Student: What surface does the binder cover on this target, a SnoaL-like domain-containing protein from Saccharomycetales?

The target sequence is: MTKYSPTITSSLKKFITDFYLTSDVAPPAALTETRDPYLNFFTEDAPLIMGSTRVKGHNEIIELRKGMWKVVTKRHHVVENVASVEDNNTLLINGYVDYTLINGKSITSEWAARMHLTKDLKMEFYQVYLDPSLTAKALAED

The starting minibinder, 77 residues long, is: SNAEIARLEIKIAVLEYKIQMIQLEINQLKRELKESSGDDRPEIIKAIRMLRKLKKELREKLREAEEELREAERAAQ

Structure prediction before any mutation:
């Protein structure tokens, strides 16, 4: 069960829940006209930092997301703690993600994150700290 | 065989992933170059060139793997 700082509102809890559920779903197929709902969680020019990979804006965010899904077949995020720093505009989060790779191997990656949120509940900044070598090592095995 | 097709499909996916990550790194370095002062620019330019060369090499390997996959698919018919 995810633990939240006392000041975190129900709407922000829903935002967090919806974001990580959406993160666990692959982008829409290229042949559909459906825009990826993952992008709705970010401001247009938001930086996103995933380990050492740094991208900025919706175009690059979707390219990073598509890239990651080339080697992953299943993802399941577990959010453990969500702490508010400044009246819910800055969040510190930790959790883990279980995923299956295209070679059939499963790994668990622990992560922590920083979010900066607008009043309209969009990430204007998202940084994830994780060990990028876990995926590289698992894919290098037969 | 089906095992060879699966192996090649994984190889192709891994190559596509690596190429995509390199492109994102190039994009970040280009932003850093645009914002840089004079002393840092030569090293940033050198890094971009090295990544472009690696990207080209990986794209060549990708084309080779894609051809191998087409051959394996024809052999399995």
């Amino acid at each position: 069960m995810t633990k939240y700082s006392p000041t975190i509102t129900s709407s922000l809890k829903k935002f967090i829940t919806d974001f990580y559920l959406t993160s666990d779903v692959a982008p829409p197929a290229a042949l559909t006209e459906t825009r990826d709902p993952y992008l709705n969680f970010f401001t247009e020019d938001a930086p996103l930092i995933m380990g050492s990979t740094r991208v900025k804006g919706h175009n690059e965010i979707i390219e990073l997301r598509k890239g990651m899904w080339k080697v992953v077949t299943k993802r399941h995020h577990v959010v453990e703690n969500v702490a508010s720093v400044e009246d819910n505009n800055t969040l510190l989060i930790n959790g883990y993600v279980d995923y299956t790779l295209i070679n059939g191997k499963s790994i668990t990656s622990e992560w922590a994150a920083r979010m900066h949120l607008t009043k309209d509940l969009k990430m204007e900044f998202y940084q994830v700290y994780l060990d990028p070598s876990l995926t590289a090592k698992a894919l290098a095995e037969d | 065989s089906n095992a060879e097709i699966a192996r090649l499909e994984i190889k192709i996916a891994v190559l596509e992933y690596k190429i995509q990550m390199i492109q994102l790194e190039i994009n970040q370095l280009k932003r850093e170059l645009k914002e840089s002062s004079g002393d840092d620019r030569p090293e940033i330019i050198k890094a971009i060139r090295m990544l472009r060369k690696l990207k080209k090499e990986l794209r060549e390997k990708l084309r080779e793997a894609e051809e191998e996959l087409r051959e394996a698919e024809r052999a399995a018919q």

Tutor: The binder's first helix lies along a target helix that includes Glu60, Leu64, Gly67 and Val71. It also reaches a target strand around Arg54 and a target loop at Ile102 and Asn103. Every gain, loss or tie we discuss, like every structure, is a computed estimate rather than a measurement.

Student: The first round makes the substitution Y17L. Binder Tyr17 rests against target Gly67, Met68 and Val71. How does leucine do?

Tutor: It is inferior to the starting design by the score. Leu17 keeps target Gly67 and Val71 but loses Met68, so it may surrender some of the ring's coverage while offering nothing in return.

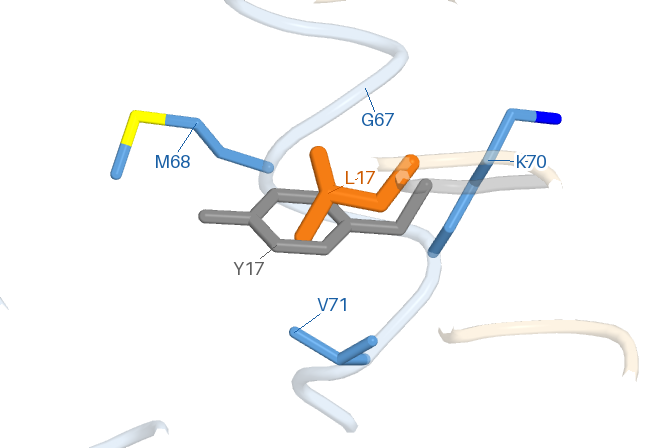
Y17L beside target Gly67, Met68, Lys70 and Val71, with the old side chain gray, the new one orange and target residues blue. Here and below, any dashes link polar atoms that lie close in one sampled model; the text counts only contacts that most of the models share.

Student: What about A13I? Binder Ala13 only grazes target Lys70, Val71 and Ile102.

Tutor: By the score, this variant is inferior. It has no reliable predicted placement, so poor accommodation of a branched, nonpolar side chain is only a guess.

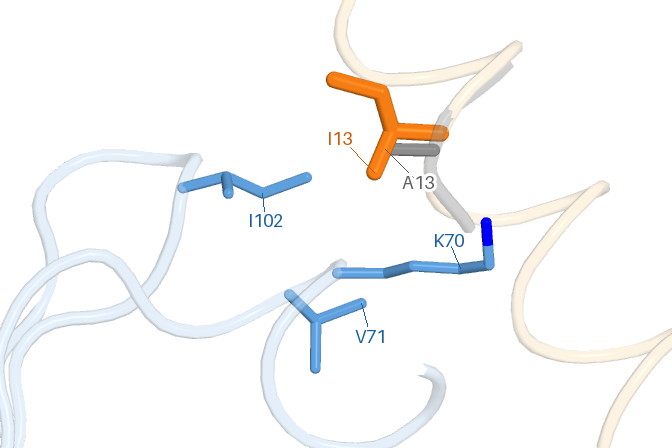
A13I with target Lys70, Val71 and Ile102.

Student: Binder Leu24 nestles against target Val55, Glu63 and Leu64. What does L24M do?

Tutor: The result is far inferior by the score, and its binding geometry is uncertain. Leucine's shape may suit this junction of target strand and helix better than a longer, more flexible chain.

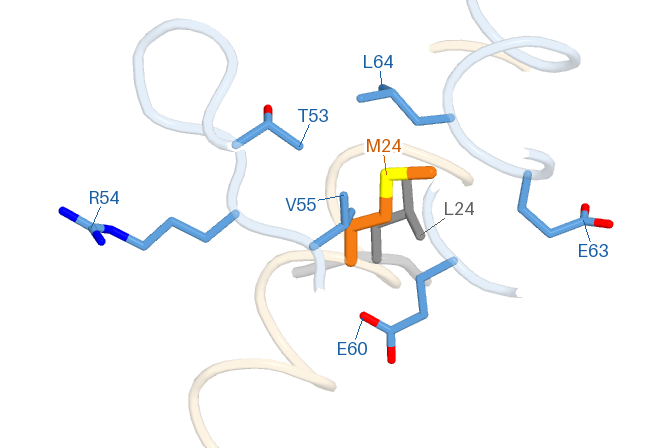
L24M among target Val55, Glu60, Glu63 and Leu64.

Student: This round pairs E16Y with M21I. Binder Glu16 touches target Lys70, and binder Met21 touches target Leu64 and Gly67.

Tutor: Together they are far inferior by the score, with no trustworthy arrangement to inspect. Removing a negative charge near lysine could hurt, as could shortening the reach at position 21, but this round cannot separate them.

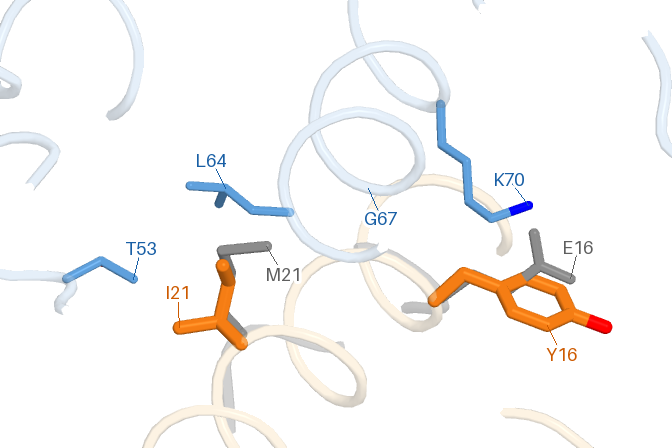
E16Y and M21I with target Thr53, Leu64, Gly67 and Lys70.

Student: And I10A with L24F? Binder Ile10 leans on target Ile102 and Asn103, while binder Leu24 meets target Val55, Glu63 and Leu64.

Tutor: That pair is also far inferior by the score, and the binder cannot be placed confidently. Alanine may leave a gap and phenylalanine may crowd its site; either or both could be responsible.

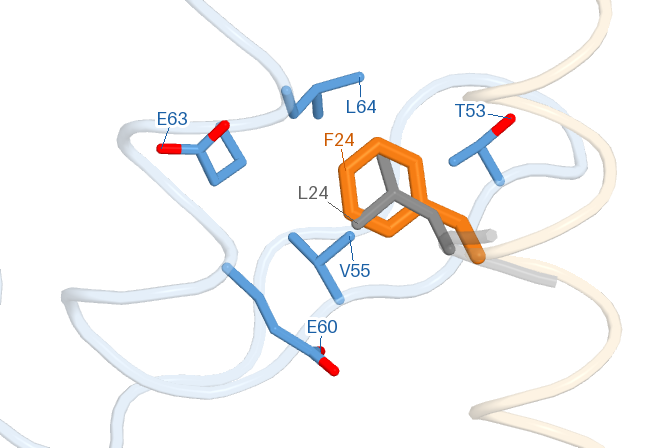
L24F with target Thr53, Val55, Glu60, Glu63 and Leu64.

Student: Suppose binder Ile10, against target Ile102 and Asn103, changes alone, as I10L?

Tutor: By the score it is far inferior, and no dependable contacts emerge. Leucine matches isoleucine in size but branches farther from the backbone, which suggests that shape matters at this target loop.

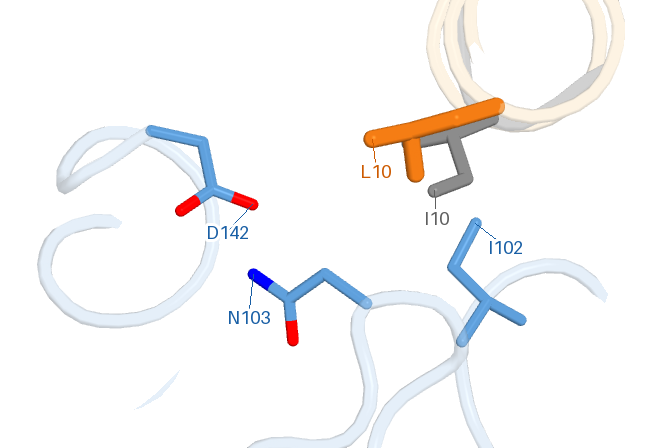
I10L near target Ile102, Asn103 and Asp142.

Student: Binder Ala6 has no consistent contact with the target. What comes of A6R?

Tutor: It is superior by the score and replaces the start as the best design so far. Arg6 hydrogen-bonds to the backbone of target Ile102, its length probably bridging a distance that alanine cannot.

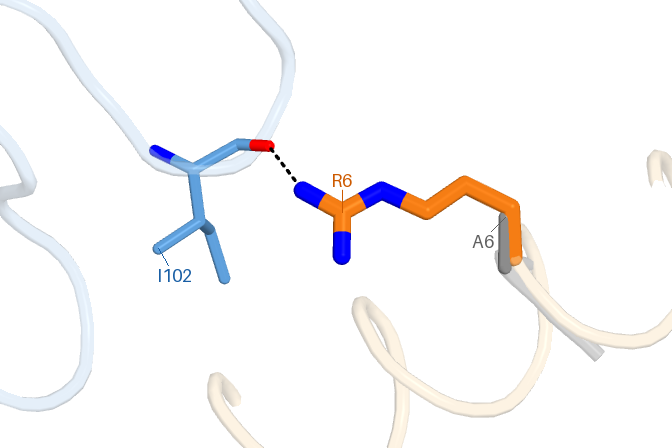
A6R with target Ile102.

Student: In that design, binder Asn27 just brushes target Glu60. How does N27H compare?

Tutor: The two are about level by the score, so Asn27 stays. Histidine also only skims target Glu60, which may be why little changes.

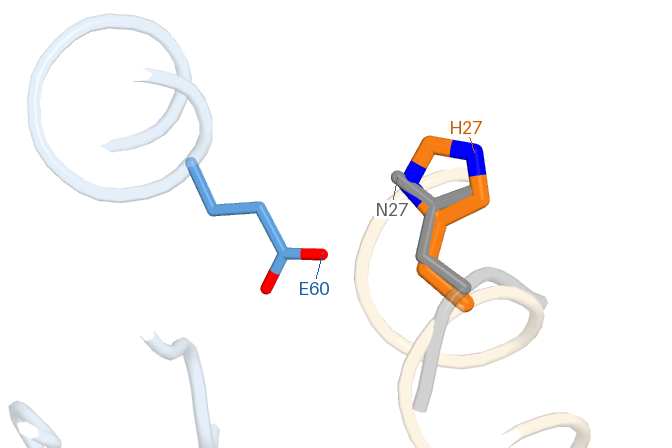
N27H with target Glu60.

Student: Now A13N and Y17S come together. Binder Ala13 lightly touches target Lys70, Val71 and Ile102, and binder Tyr17 covers target Gly67, Met68 and Val71.

Tutor: The pair is superior by the score, and both are kept. Asn13 hydrogen-bonds to the backbone of target Lys70 and rests on target Ile102. Ser17 hydrogen-bonds to the backbone of target Gly67, and binder Met21 gains contact with target Met68. Glycine leaves backbone accessible, which plausibly suits a small polar partner, though neither substitution can claim the gain alone.

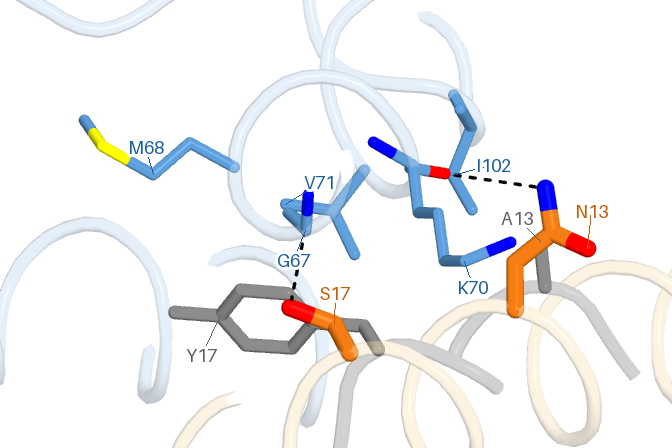
A13N and Y17S with target Gly67, Met68, Lys70, Val71 and Ile102.

Student: What of Q28N with P42R? Binder Gln28 lies against target Arg54, and Pro42, in the binder's second helix, has no lasting target contact.

Tutor: Superior by the score, this becomes the best design so far. Asn28 still meets target Arg54, Arg42 finds no steady target partner, and binder Asn27 loses a hydrogen bond to target Glu60. The contacts don't explain the gain. Replacing proline might stabilize the helix, but that change isn't isolated.

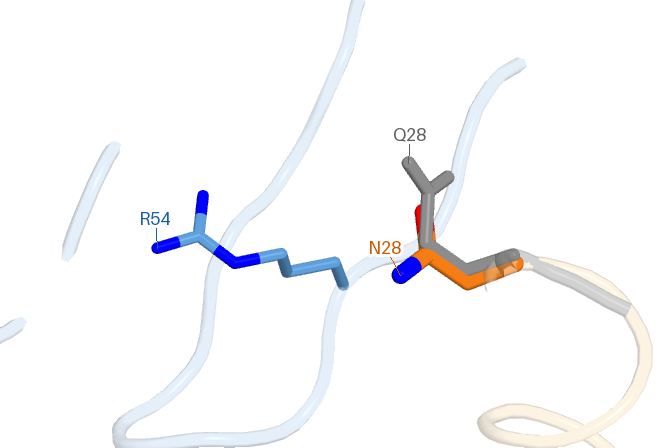
Q28N with target Arg54.

Student: Binder Gln20 hydrogen-bonds to both side chain and backbone of target Glu63, and touches target Gly67. What happens with Q20I?

Tutor: Isoleucine is superior by the score and is carried forward. It packs against target Gly67 and Lys70, while binder Asn27 regains its bond to target Glu60. Covering glycine and lysine's hydrocarbon stem may be worth more than hydrogen bonds that compete with water.

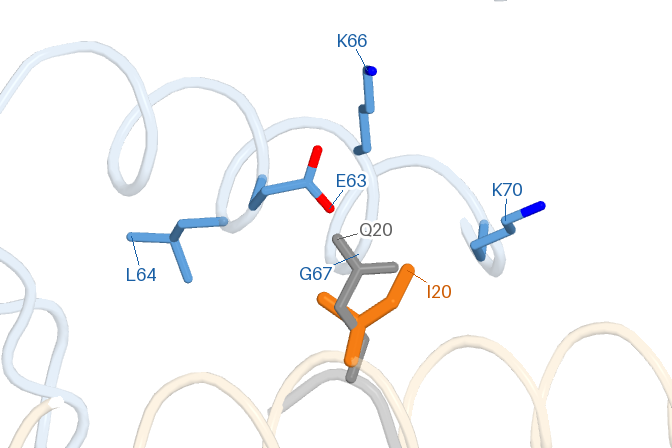
Q20I with target Glu63, Leu64, Lys66, Gly67 and Lys70.

Student: Binder Leu24 now contacts target Val55, Glu60, Glu63 and Leu64. How does L24F fare by itself?

Tutor: It is far inferior by the score. Phe24 keeps those partners and adds target Thr53, and binder Asn28 gains a hydrogen bond to the backbone of target Arg54. However, binder Ser17 loses contact with target Lys70, binder Asn27 its bond to target Glu60, and binder Arg31 its packing against target Lys56. The bulky ring probably shifts the helix at its neighbours' expense.

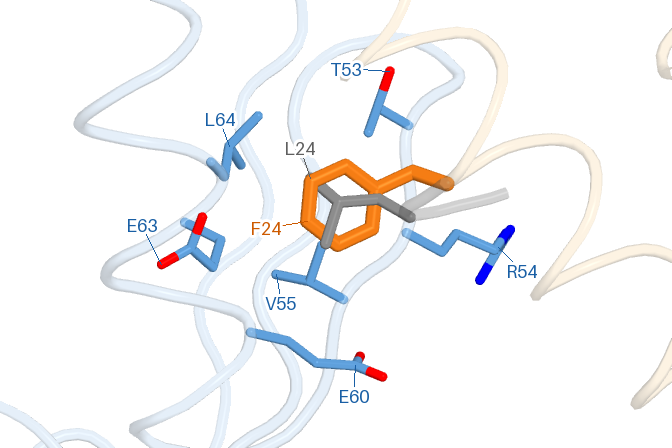
L24F amid target Thr53, Arg54, Val55, Glu60, Glu63 and Leu64.

Student: Consider M21I with N28T. Binder Met21 spans target Leu64, Gly67 and Met68, and binder Asn28 touches target Arg54.

Tutor: By the score it is roughly a tie, so neither is adopted. Ile21 only grazes target Thr53 and Leu64, while Thr28 keeps the packing against target Arg54 and hydrogen-bonds to its backbone. Binder Glu25 gains a hydrogen bond to target Thr53, and binder Glu32 a salt bridge to target Arg54. Binder Asn27 loses its bond to target Glu60, and binder Arg31 its contact with target Lys56. Gains and losses may cancel.

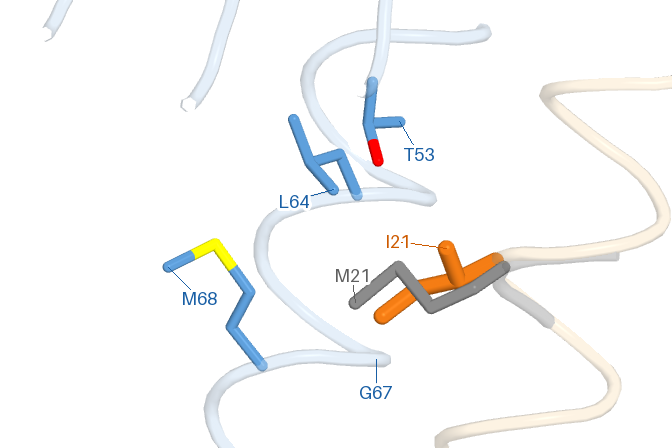
M21I with target Thr53, Leu64, Gly67 and Met68.

Student: S17Y restores the tyrosine. Binder Ser17 currently bonds to the backbone of target Gly67 and touches target Lys70. What follows?

Tutor: The design is essentially unchanged by the score, and serine stays. Tyr17 again covers target Gly67, Met68 and Val71, while binder Met21 trades target Gly67 and Met68 for Thr53. Ring packing and a backbone hydrogen bond seem comparable here, hinting that Asn13 mattered in the earlier paired gain.

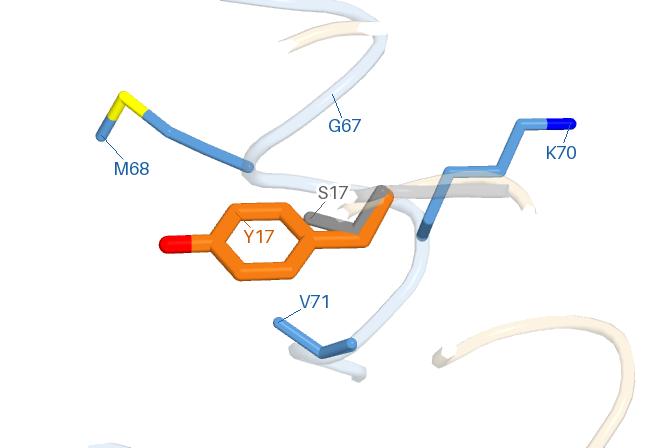
S17Y with target Gly67, Met68, Lys70 and Val71.

Student: How about I20H with R31Y? Binder Ile20 sits on target Gly67 and Lys70. Binder Arg31 lies against target Lys56 and forms a salt bridge with target Glu60.

Tutor: This combination is far inferior by the score, and its position on the target is unresolved. It removes the charge behind a salt bridge and makes a packing residue more polar, either of which could be costly.

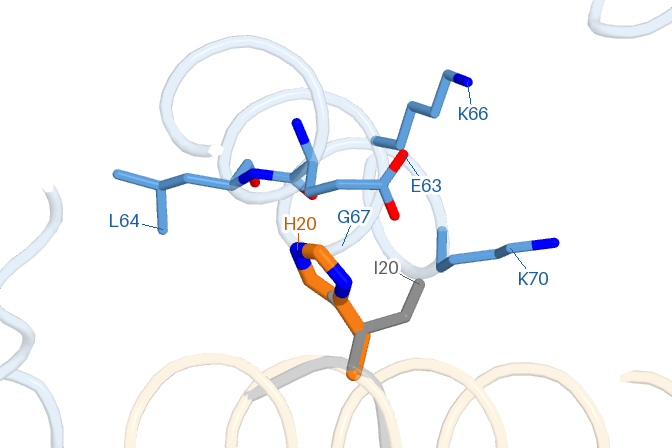
I20H, with the variant laid onto the earlier design's pose, beside target Glu63, Leu64, Lys66, Gly67 and Lys70.

Student: Binder Glu16 both packs against target Lys70 and forms a salt bridge with it. What does E16R give?

Tutor: A design that is inferior by the score. Arg16 still touches the lysine, but the salt bridge is gone, and pairing like charges is the likely cost.

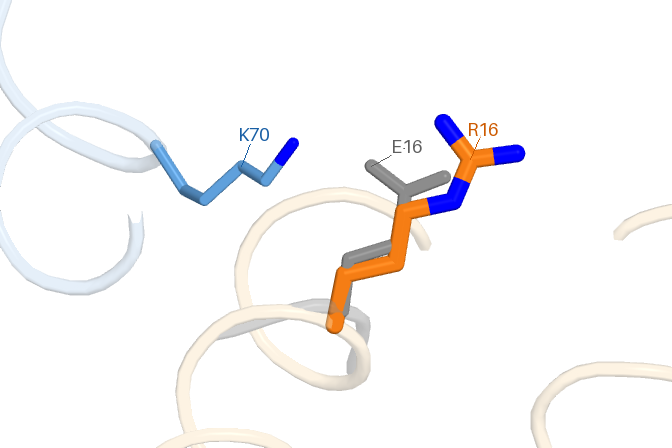
E16R with target Lys70.

Student: Which design is best overall?

Tutor: The one carrying A6R, A13N, Y17S, Q20I, Q28N and P42R. It is far superior to the start by the score, and its interface is predicted with confidence.

Its sequence is: SNAEIRRLEIKINVLESKIIMIQLEINNLKRELKESSGDDRREIIKAIRMLRKLKKELREKLREAEEELREAERAAQ

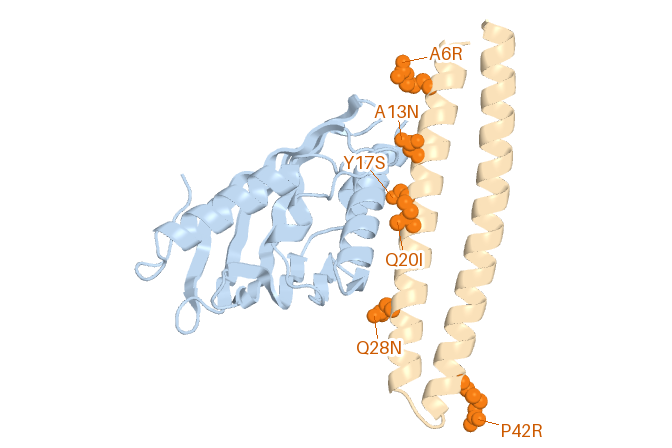
The whole final complex, with the target pale blue, the binder pale orange and side chains that differ from the start as orange spheres.

Student: So what does this target want from a binder?

Tutor: The predictions favor a helix with closely fitted nonpolar side chains: Ile10 on the target's Ile102 loop, Ile20 and Met21 around target Gly67, and Leu24 against target Val55 and Leu64. They also favor small polar residues that reach the target backbone, as binder Asn13 and Ser17 do, although tyrosine serves about equally at 17.

Complementary charges flank this packing, with binder Glu16 at target Lys70 and binder Arg31 at target Glu60. Binder Asn27 and Asn28 add contacts but seem more tolerant of change. Binder Arg6 helps when introduced, though its hydrogen bond is not among the final contacts.

On the binder, the predictions argue against leucine at 10 or 17, isoleucine at 13, arginine at 16, and methionine or phenylalanine at 24. Histidine at 20 with tyrosine at 31 is disfavored as a pair, as is tyrosine at 16 with isoleucine at 21. At 10 and 24 especially, even a conservative substitution can sharply weaken predicted binding.